Shaping a minibinder against a MarR family regulator

A single histidine stands among the alanines and valines at one end of our binding site. From there the surface runs across a mostly helical face, mixing nonpolar patches with acidic side chains. The target is a MarR family transcriptional regulator from Actinomycetota, and the binder is a minibinder of 74 residues.

Target sequence: MYSVWLTAQQQQVWRKYLAATSLLQTAMHRQLQQDCELSLADYDVLVALSERGEQRVNELADTLGWEQSRLSHQIRRMRGRGLVQRRDSGDDRRGASVSLTDGGRTTLEKAAAGHVELVRTTVFEGLSPTQLEAFGEVLDAMLGRLAG

Starting binder sequence: ELTEREQLLLFIIEEALFQRMQSARQALAESGGDSARARRARRRLRRLRRRLRDLYRRYSGADSDPAIAAVFRD

In silico complex, binder last:
Amino acid sequence: MYSVWLTAQQQQVWRKYLAATSLLQTAMHRQLQQDCELSLADYDVLVALSERGEQRVNELADTLGWEQSRLSHQIRRMRGRGLVQRRDSGDDRRGASVSLTDGGRTTLEKAAAGHVELVRTTVFEGLSPTQLEAFGEVLDAMLGRLAG
Amino acid sequence: ELTEREQLLLFIIEEALFQRMQSARQALAESGGDSARARRARRRLRRLRRRLRDLYRRYSGADSDPAIAAVFRD
């Protein structure tokens, strides 16, 4: 019985996959900071509010996977920057809700445009139609094995 | 009908949902057995999967794509 280890070519491709995905994530975080003055935490809040609109703080915290105290602190900072607005229930801070301001929506849309441009130029620009098709086929095969 | 702007926003919402589902799976993997933390992670994962399925059903039809069906299984 011969080895079940990866071939040299398979090892090289796997290393490239790990490096490319890691460096792409770093580039996306830098684009947010440089272009929009947004932290990843700011961005996560803005995207979640764009998905479902006005939300109670506890619902938003659950969506993000954050403790409510962390989210409350983040919301206060973002309110100070005009990105979000808060509406209190009148009897309990935990009953308060949060939504995007017009400024928050505009900032998110700019960040999203920069994000898509980064993906387009980094991942897809320069691929031939044949390369793009082959990439999709590799993903289809992987997804099929994971489903099965 | 979706504008190009709305399509752009949905692109980032899709990505965020996958990232949150991965985070919930990580939390579940780090939790022991049937802990309160594990139960919260499972509930969060179920809710996030429903949101992704609803997003695709409304805007793309990808919820019916057999290539990604495993993403939606409980």
């Amino acid at each position: 019985m011969y080895s079940v280890w990866l071939t040299a070519q398979q090892q090289q491709v796997w290393r490239k996959y790990l490096a490319a995905t890691s460096l792409l994530q770093t580039a996306m975080h830098r684009q947010l900071q440089q272009d929009c003055e947004l932290s990843l935490a700011d961005y996560d809040v803005l995207v979640a509010l764009s998905e479902r609109g006005e939300q109670r703080v506890n619902e938003l915290a659950d969506t993000l996977g954050w403790e409510q105290s962390r989210l409350s602190h983040q919301i206060r900072r973002m309110r100070g920057r005009g990105l979000v607005q808060r509406r209190d229930s009148g009897d309990d801070r935990r009953g308060a809700s949060v939504s995007l301001t017009d400024g928050g929506r505009t900032t998110l849309e700019k960040a999203a445009a920069g994000h898509v441009e980064l993906v387009r130029t980094t991942v897809f620009e320069g691929l031939s139609p044949t390369q793009l098709e082959a990439f999709g086929e590799v993903l289809d095969a992987m997804l099929g094995r994971l489903a099965g | 009908e979706l504008t190009e702007r709305e399509q752009l926003l949905l692109f980032i919402i899709e990505e965020a949902l996958f990232q949150r589902m991965q985070s919930a799976r990580q939390a579940l993997a780090e939790s022991g057995g049937d802990s309160a933390r594990a139960r919260r992670a499972r509930r969060r994962l179920r809710r996030l999967r429903r949101r992704l399925r609803d997003l695709y059903r409304r805007y793309s039809g990808a919820d019916s794509d057999p290539a990604i069906a495993a993403v939606f299984r409980d």

Every structure and effect described here is a computational prediction, judged at the binding interface, and nothing has been measured. Each mutant is made from the best design so far, which we call the incumbent, and is compared with it. Swaps always refer to the binder.

We begin with I13H, on the binder's first helix, where Ile13 rests against the target's Glu51. Once I13H is introduced, the binder is predicted to bind more tightly. His13 keeps that contact and adds a hydrogen bond to the target's Ser50, although the binder's Arg5, Leu9 and Ile12 lose some packing. A ring that can both pack and hydrogen bond probably suits this polar spot better than a hydrocarbon does. The mutant becomes the incumbent.

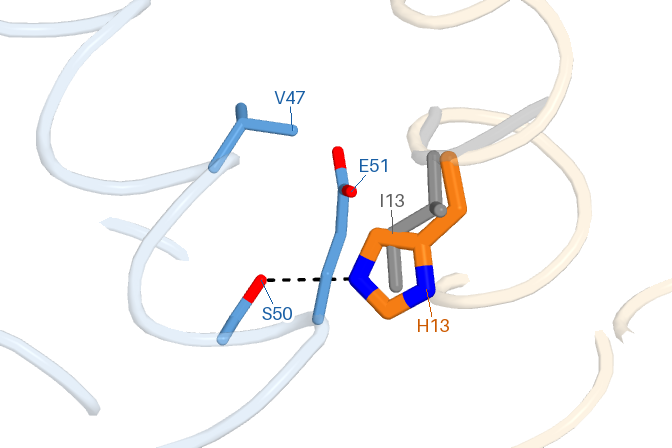
I13H beside the target's Val47, Ser50 and Glu51, with the old side chain in gray, the new one in orange and target residues in blue. Dashes in these pictures mark polar contacts in a single prediction; only those that persist from model to model count as bonds in the text.

R5N/L8F changes the early turns of the same helix. The binder's Arg5 forms a salt bridge with the target's Glu109 while lying close to the like charge of its Arg105, and Leu8 lies on the target's Ala112, Ala113 and Val116. For binding to the target, R5N/L8F is predicted to be harmful. Asn5 finds no lasting partner, while Phe8 covers the same residues as the leucine. The lost salt bridge is a plausible cause, but the swaps come together and we cannot divide the blame. Neither is kept.

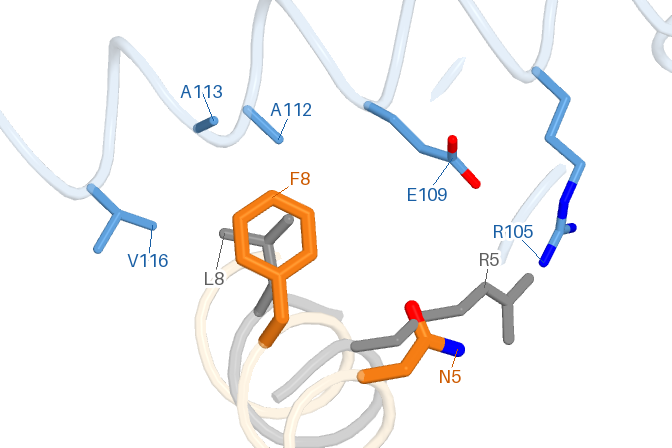
R5N/L8F with the target's Arg105, Glu109, Ala112, Ala113 and Val116.

H13R replaces the histidine that hydrogen bonds to the target's Ser50 and leans on its Glu51. Evaluating H13R suggests poorer binding to the target. Arg13 touches both residues and hydrogen bonds to the side chain and backbone of Ser50, so the contacts do not explain the loss. Perhaps a long, flexible side chain costs more to hold still than a compact ring. His13 stays.

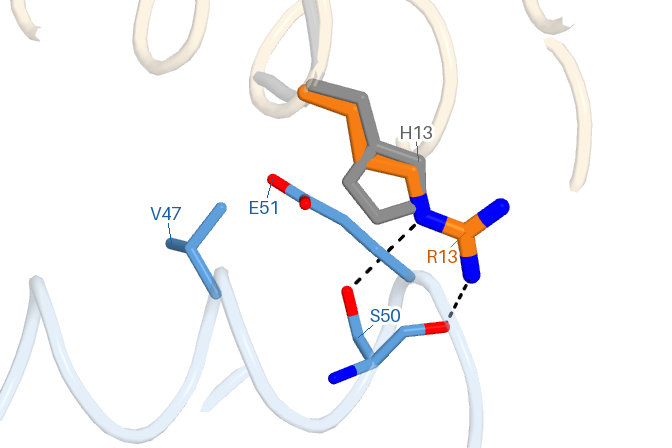
H13R near the target's Val47, Ser50 and Glu51.

L8I exchanges one isomer for another where the binder meets the target's Ala112, Ala113 and Val116. With L8I, affinity for the target will probably stay put. Ile8 lies on the same residues, which suggests that this nonpolar patch cares little where the side chain branches. The incumbent keeps its leucine.

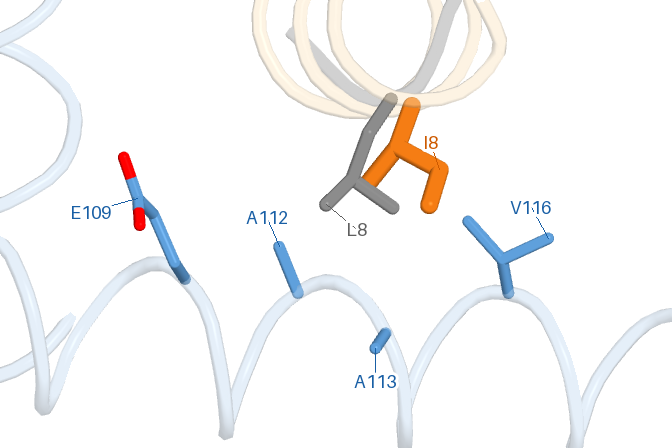
L8I with the target's Glu109, Ala112, Ala113 and Val116.

E15S/R20W alters two polar residues of the first helix. The binder's Glu15 packs against the target's His115 and hydrogen bonds to it, while Arg20 pairs with the target's Glu51 and touches its Thr63. When introduced into this binder, E15S/R20W improves predicted binding to the target. Ser15 makes no steady contact, but Trp20 spreads over the target's Val47, Ala48, Thr63 and Leu64. Meanwhile the binder's Arg51 takes up a salt bridge with the target's Glu51, and His13 gains a hydrogen bond to that glutamate's backbone.

The likely reading is that the broad indole ring buries a largely nonpolar patch while another arginine takes over the charge pairing. The gain still belongs to the pair, since neither swap is tested alone. Both are carried forward, and the incumbent is now I13H/E15S/R20W.

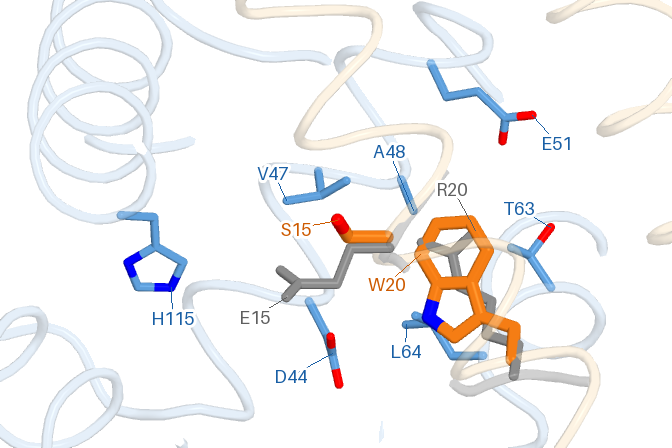
E15S/R20W among the target's Asp44, Val47, Ala48, Glu51, Thr63, Leu64 and His115.

Q19R acts next door to the tryptophan, where the binder's Gln19 only grazes the target's Asp44. Q19R has no appreciable effect on predicted binding. Arg19 does form a salt bridge with Asp44, and Trp20 now touches that residue too. Charged groups give up favorable contacts with water when they pair, which may cancel the benefit here. The swap is not adopted.

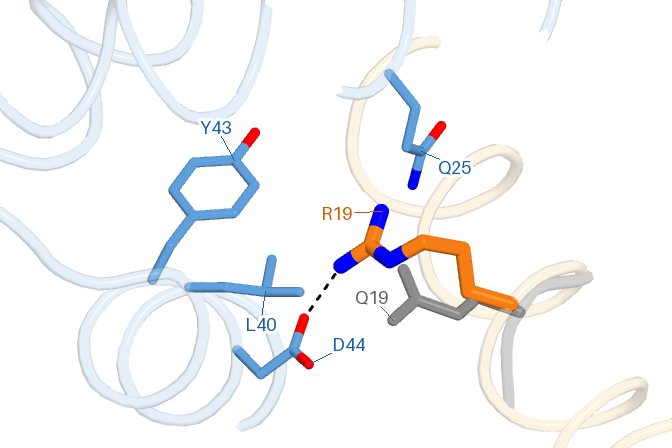
Q19R with the target's Gln25, Leu40, Tyr43 and Asp44.

H13R now appears in the background that contains Trp20. Here His13 hydrogen bonds to the target's Ser50 and to the backbone of its Glu51, against which it also packs. Once H13R is introduced, the modelled binder becomes a weaker one. Arg13 again bonds to Ser50 but misses the Glu51 backbone. That may contribute, although arginine also did worse before this bond existed, so the preference more likely reflects the overall fit of the histidine. We retain His13.

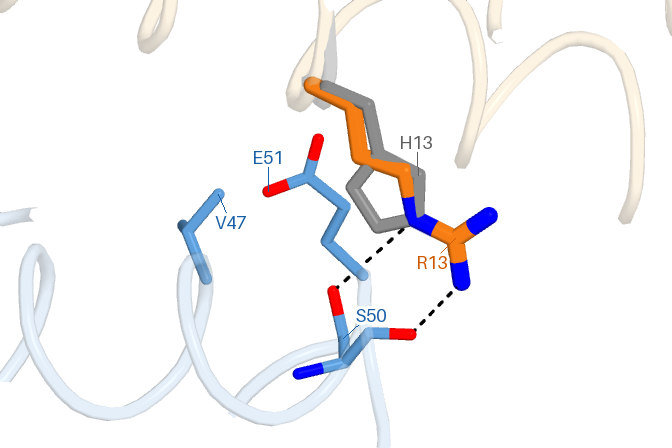
H13R in the Trp20 background, with the target's Val47, Ser50 and Glu51.

L9E/A16G changes two first-helix residues that have little to do with the target: Leu9 has no steady contact, and Ala16 just brushes the target's Val47. For binding, L9E/A16G is predicted to be very harmful. The mutant cannot be placed on the target with confidence, so there are no new contacts to read. Glycine tends to destabilize a helix, and Glu9 adds negative charge near an already acidic surface. Either or both could be responsible, and the pair is discarded.

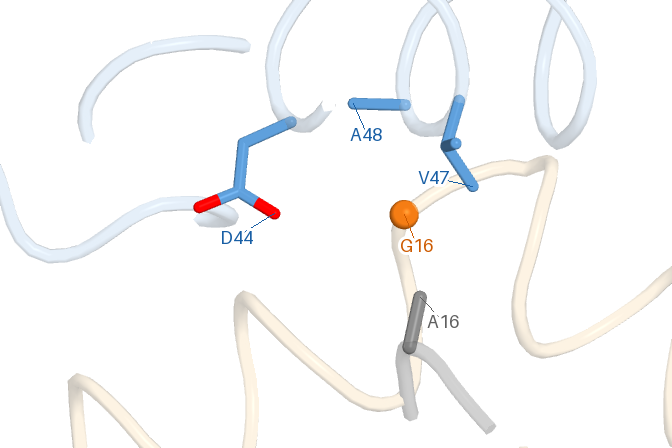
A16G overlaid on the incumbent's pose, with the target's Asp44, Val47 and Ala48.

D54E/A69R takes us to the binder's second helix and the loop near its C-terminus. Neither Asp54 nor Ala69 holds a steady contact with the target. Modelling D54E/A69R suggests unchanged binding. Glu54 only just reaches the target's Arg52, and Arg69 finds no partner. Both positions seem too peripheral for these swaps to matter, and the incumbent stands.

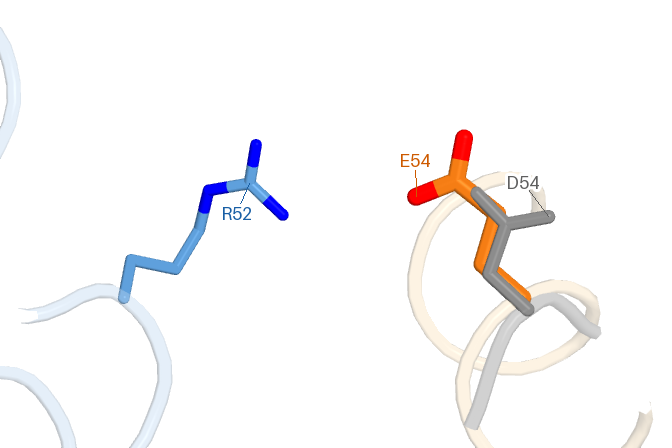
D54E beside the target's Arg52.

R44Y also lies on the second helix. The binder's Arg44 hydrogen bonds to the backbone of the target's Asp62, Thr63 and Leu64 and rests on Gly65, just where a target helix gives way to a loop. With R44Y, affinity for the target will probably fall sharply. Tyr44 still bonds to the backbone of Thr63 and Leu64 and packs on Leu64 and Gly65, but it lets go of Asp62. The binder's Arg47 trades its salt bridge with Asp62 for a backbone hydrogen bond, and Trp20 shifts from the target's Thr63 toward its Asp44.

The C-terminal end of a helix exposes carbonyl oxygens and carries a partial negative charge. Arginine, positive and rich in hydrogen bond donors, probably caps it in a way that a neutral hydroxyl cannot. Arg44 stays.

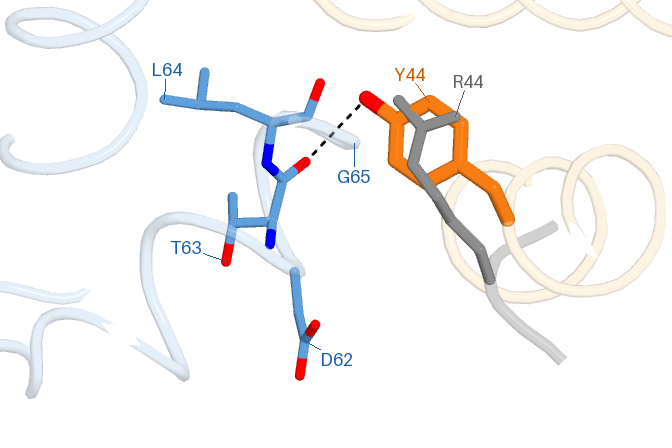
R44Y at the target's Asp62, Thr63, Leu64 and Gly65.

I12N returns us to the first helix, where Ile12 sits against the target's Leu108 and Ala112. When introduced into this binder, I12N greatly impairs predicted binding. Asn12 keeps Ala112 and gains a hydrogen bond to the target's Tyr43, but loses Leu108. The new bond apparently cannot pay for putting a polar amide into hydrophobic surroundings. The isoleucine is retained.

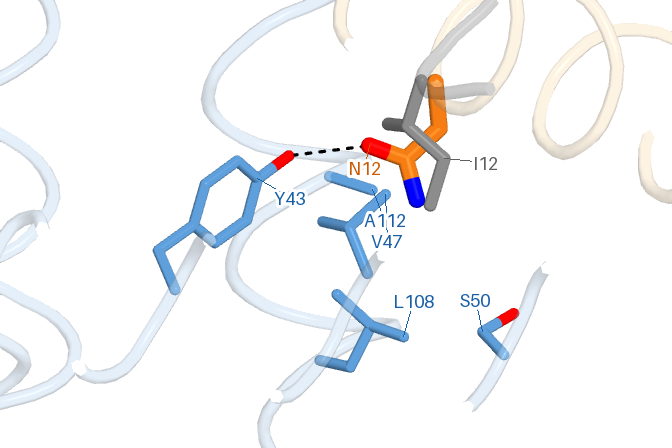
I12N among the target's Tyr43, Val47, Ser50, Leu108 and Ala112.

R51S shortens a busy residue on the second helix. The binder's Arg51 forms a salt bridge with the target's Glu51, packs and hydrogen bonds with its Thr63, and lies against its Arg52 despite the shared charge. R51S weakens predicted binding. Ser51 scarcely reaches the target's Glu51 and Arg52 and has left Thr63 behind. The arginine's favorable contacts seem to outweigh the nearby repulsion, and it remains in the incumbent.

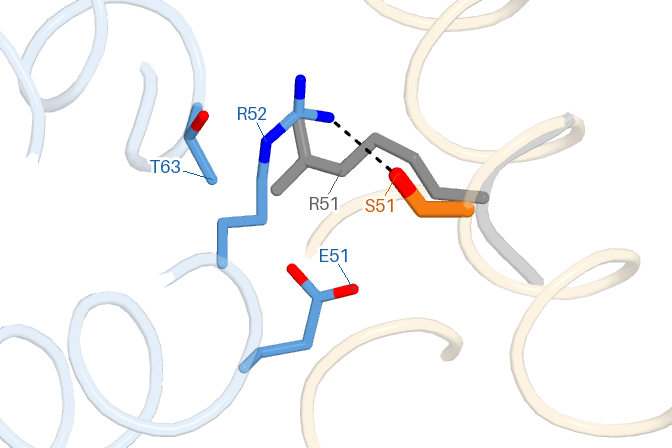
R51S with the target's Glu51, Arg52 and Thr63.

L8I comes up again, in an incumbent whose Leu8 now rests on the target's Glu109 and Ala112. Once L8I is introduced, the binder is expected to be neither tighter nor weaker. Ile8 lies on Ala112 and Val116 instead. As before, either aliphatic side chain appears to serve, and Leu8 stays.

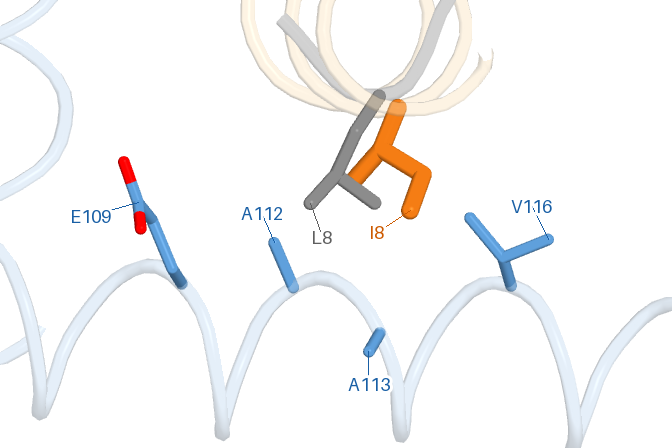
L8I in the Trp20 background, with the target's Glu109, Ala112, Ala113 and Val116.

Q19R/A70P combines a helix swap with a loop swap. The binder's Gln19 lightly touches the target's Asp44, and Ala70 lies against the target's Ala147. For binding to the target, Q19R/A70P is computed to be inconsequential. Arg19 again pairs with Asp44, and Pro70 keeps the Ala147 contact, while the binder's Arg73 loses its hydrogen bond to the backbone of Ala147. Since Q19R alone is also neutral, the proline probably matters little. Neither swap goes forward.

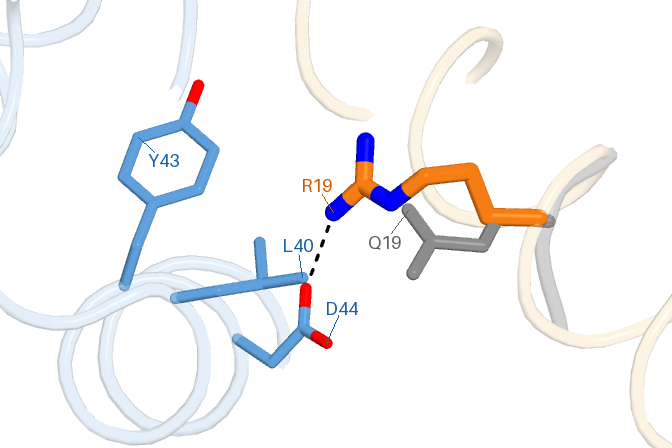
Q19R, from the Q19R/A70P mutant, with the target's Leu40, Tyr43 and Asp44.

W20F substitutes one aromatic residue for another where Trp20 covers the target's Val47, Ala48, Thr63 and Leu64. Evaluating W20F suggests far poorer binding, and no reliable arrangement of the complex emerges. We therefore cannot inspect the contacts of Phe20, but its smaller ring may fail to span the patch. Size cannot be the whole story, or rather aromatic character is not enough, because earlier designs do dock with arginine here, alongside Glu15. This single swap shows how heavily the incumbent depends on Trp20, which it keeps.

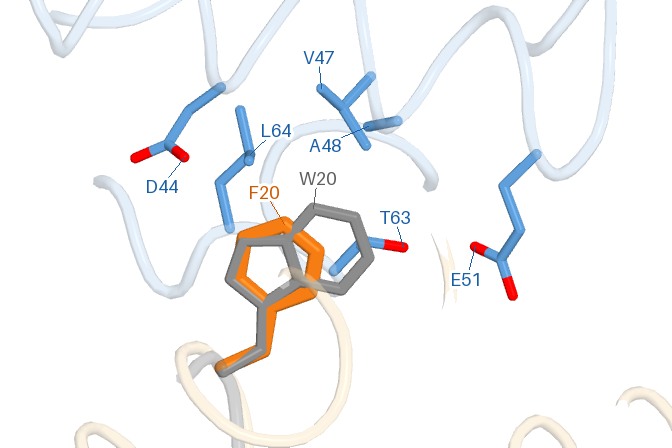
W20F overlaid on the incumbent's pose, with the target's Asp44, Val47, Ala48, Glu51, Thr63 and Leu64.

F11T tests the first-helix phenylalanine that lies across the target's His115, Val116 and Val119. With F11T, affinity for the target will probably decrease. Thr11 reaches only Val116. A short, partly polar side chain presumably leaves bare much of the surface that the ring covered, so Phe11 remains.

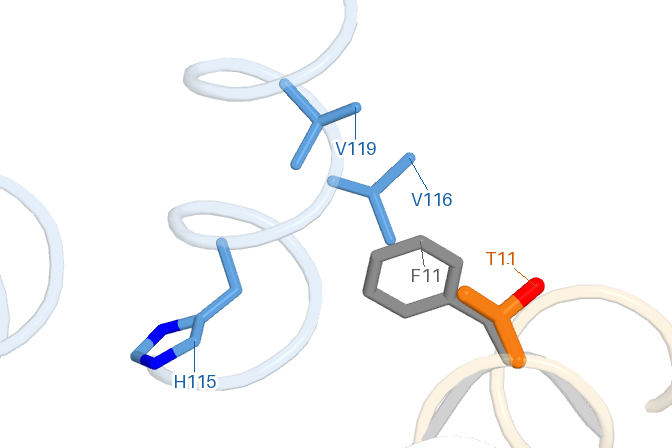
F11T with the target's His115, Val116 and Val119.

L48S/A67H changes two residues at the margins. The binder's Leu48, on the second helix, skims the target's Thr63, and Ala67, in the loop, skims the target's Asp140 and Leu143. When introduced into this binder, L48S/A67H impairs predicted binding. Ser48 has no steady contact, and His67 settles against Asp140. Elsewhere the binder's Arg44 loses its bonds to the backbone of the target's Thr63 and Leu64, and Trp20 slips off the target's Val47. Leu48 may help to position these neighbors, though the two swaps cannot be separated. The mutant is set aside.

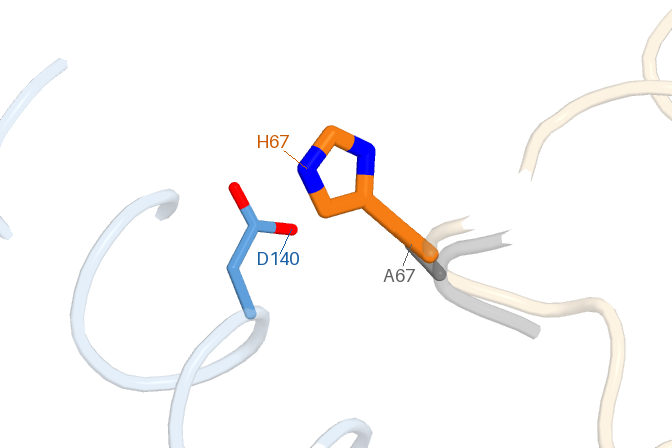
A67H beside the target's Asp140.

The best design overall is thus I13H/E15S/R20W. It is predicted to bind far better than the starting design, and its interface is modelled with confidence.

Final binder sequence: ELTEREQLLLFIHESALFQWMQSARQALAESGGDSARARRARRRLRRLRRRLRDLYRRYSGADSDPAIAAVFRD

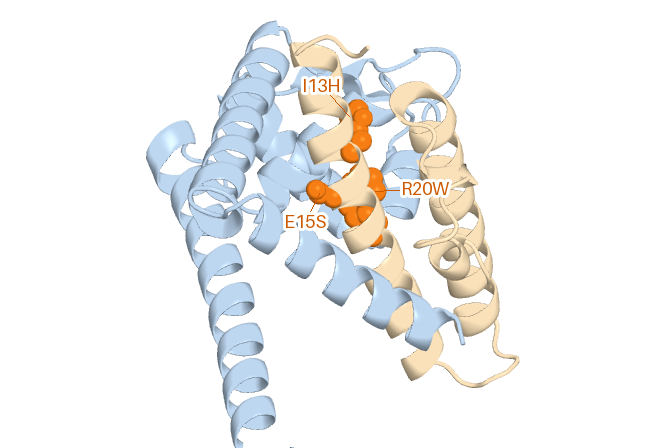
The whole final complex, with the target in pale blue, the binder in pale orange and the side chains that differ from the start as orange spheres.

What does this target want from a binder? On the first helix, the predictions favor tryptophan at position 20, over the target's Val47, Ala48, Thr63 and Leu64, and histidine at 13, beside its Ser50 and Glu51. They favor a hydrophobic residue such as isoleucine at 12, against the target's Leu108 and Ala112, and a broad ring at 11, over its His115 and valines. Position 8 accepts leucine or isoleucine. On the second helix, they favor arginine at 44 to cap the target's helix end and arginine at 51 to engage its Glu51 and Thr63. The salt bridges from binder Arg5 and Arg47 look worth preserving, though neither is tested alone.

The predictions argue against phenylalanine at binder position 20, arginine at 13, tyrosine at 44, and small polar residues at 11, 12 or 51. They also warn against L9E/A16G and L48S/A67H, even though the residues replaced hardly touch the target. An extra salt bridge from position 19 brings no predicted gain, and a new hydrogen bond at position 12 does not make up for lost hydrophobic packing.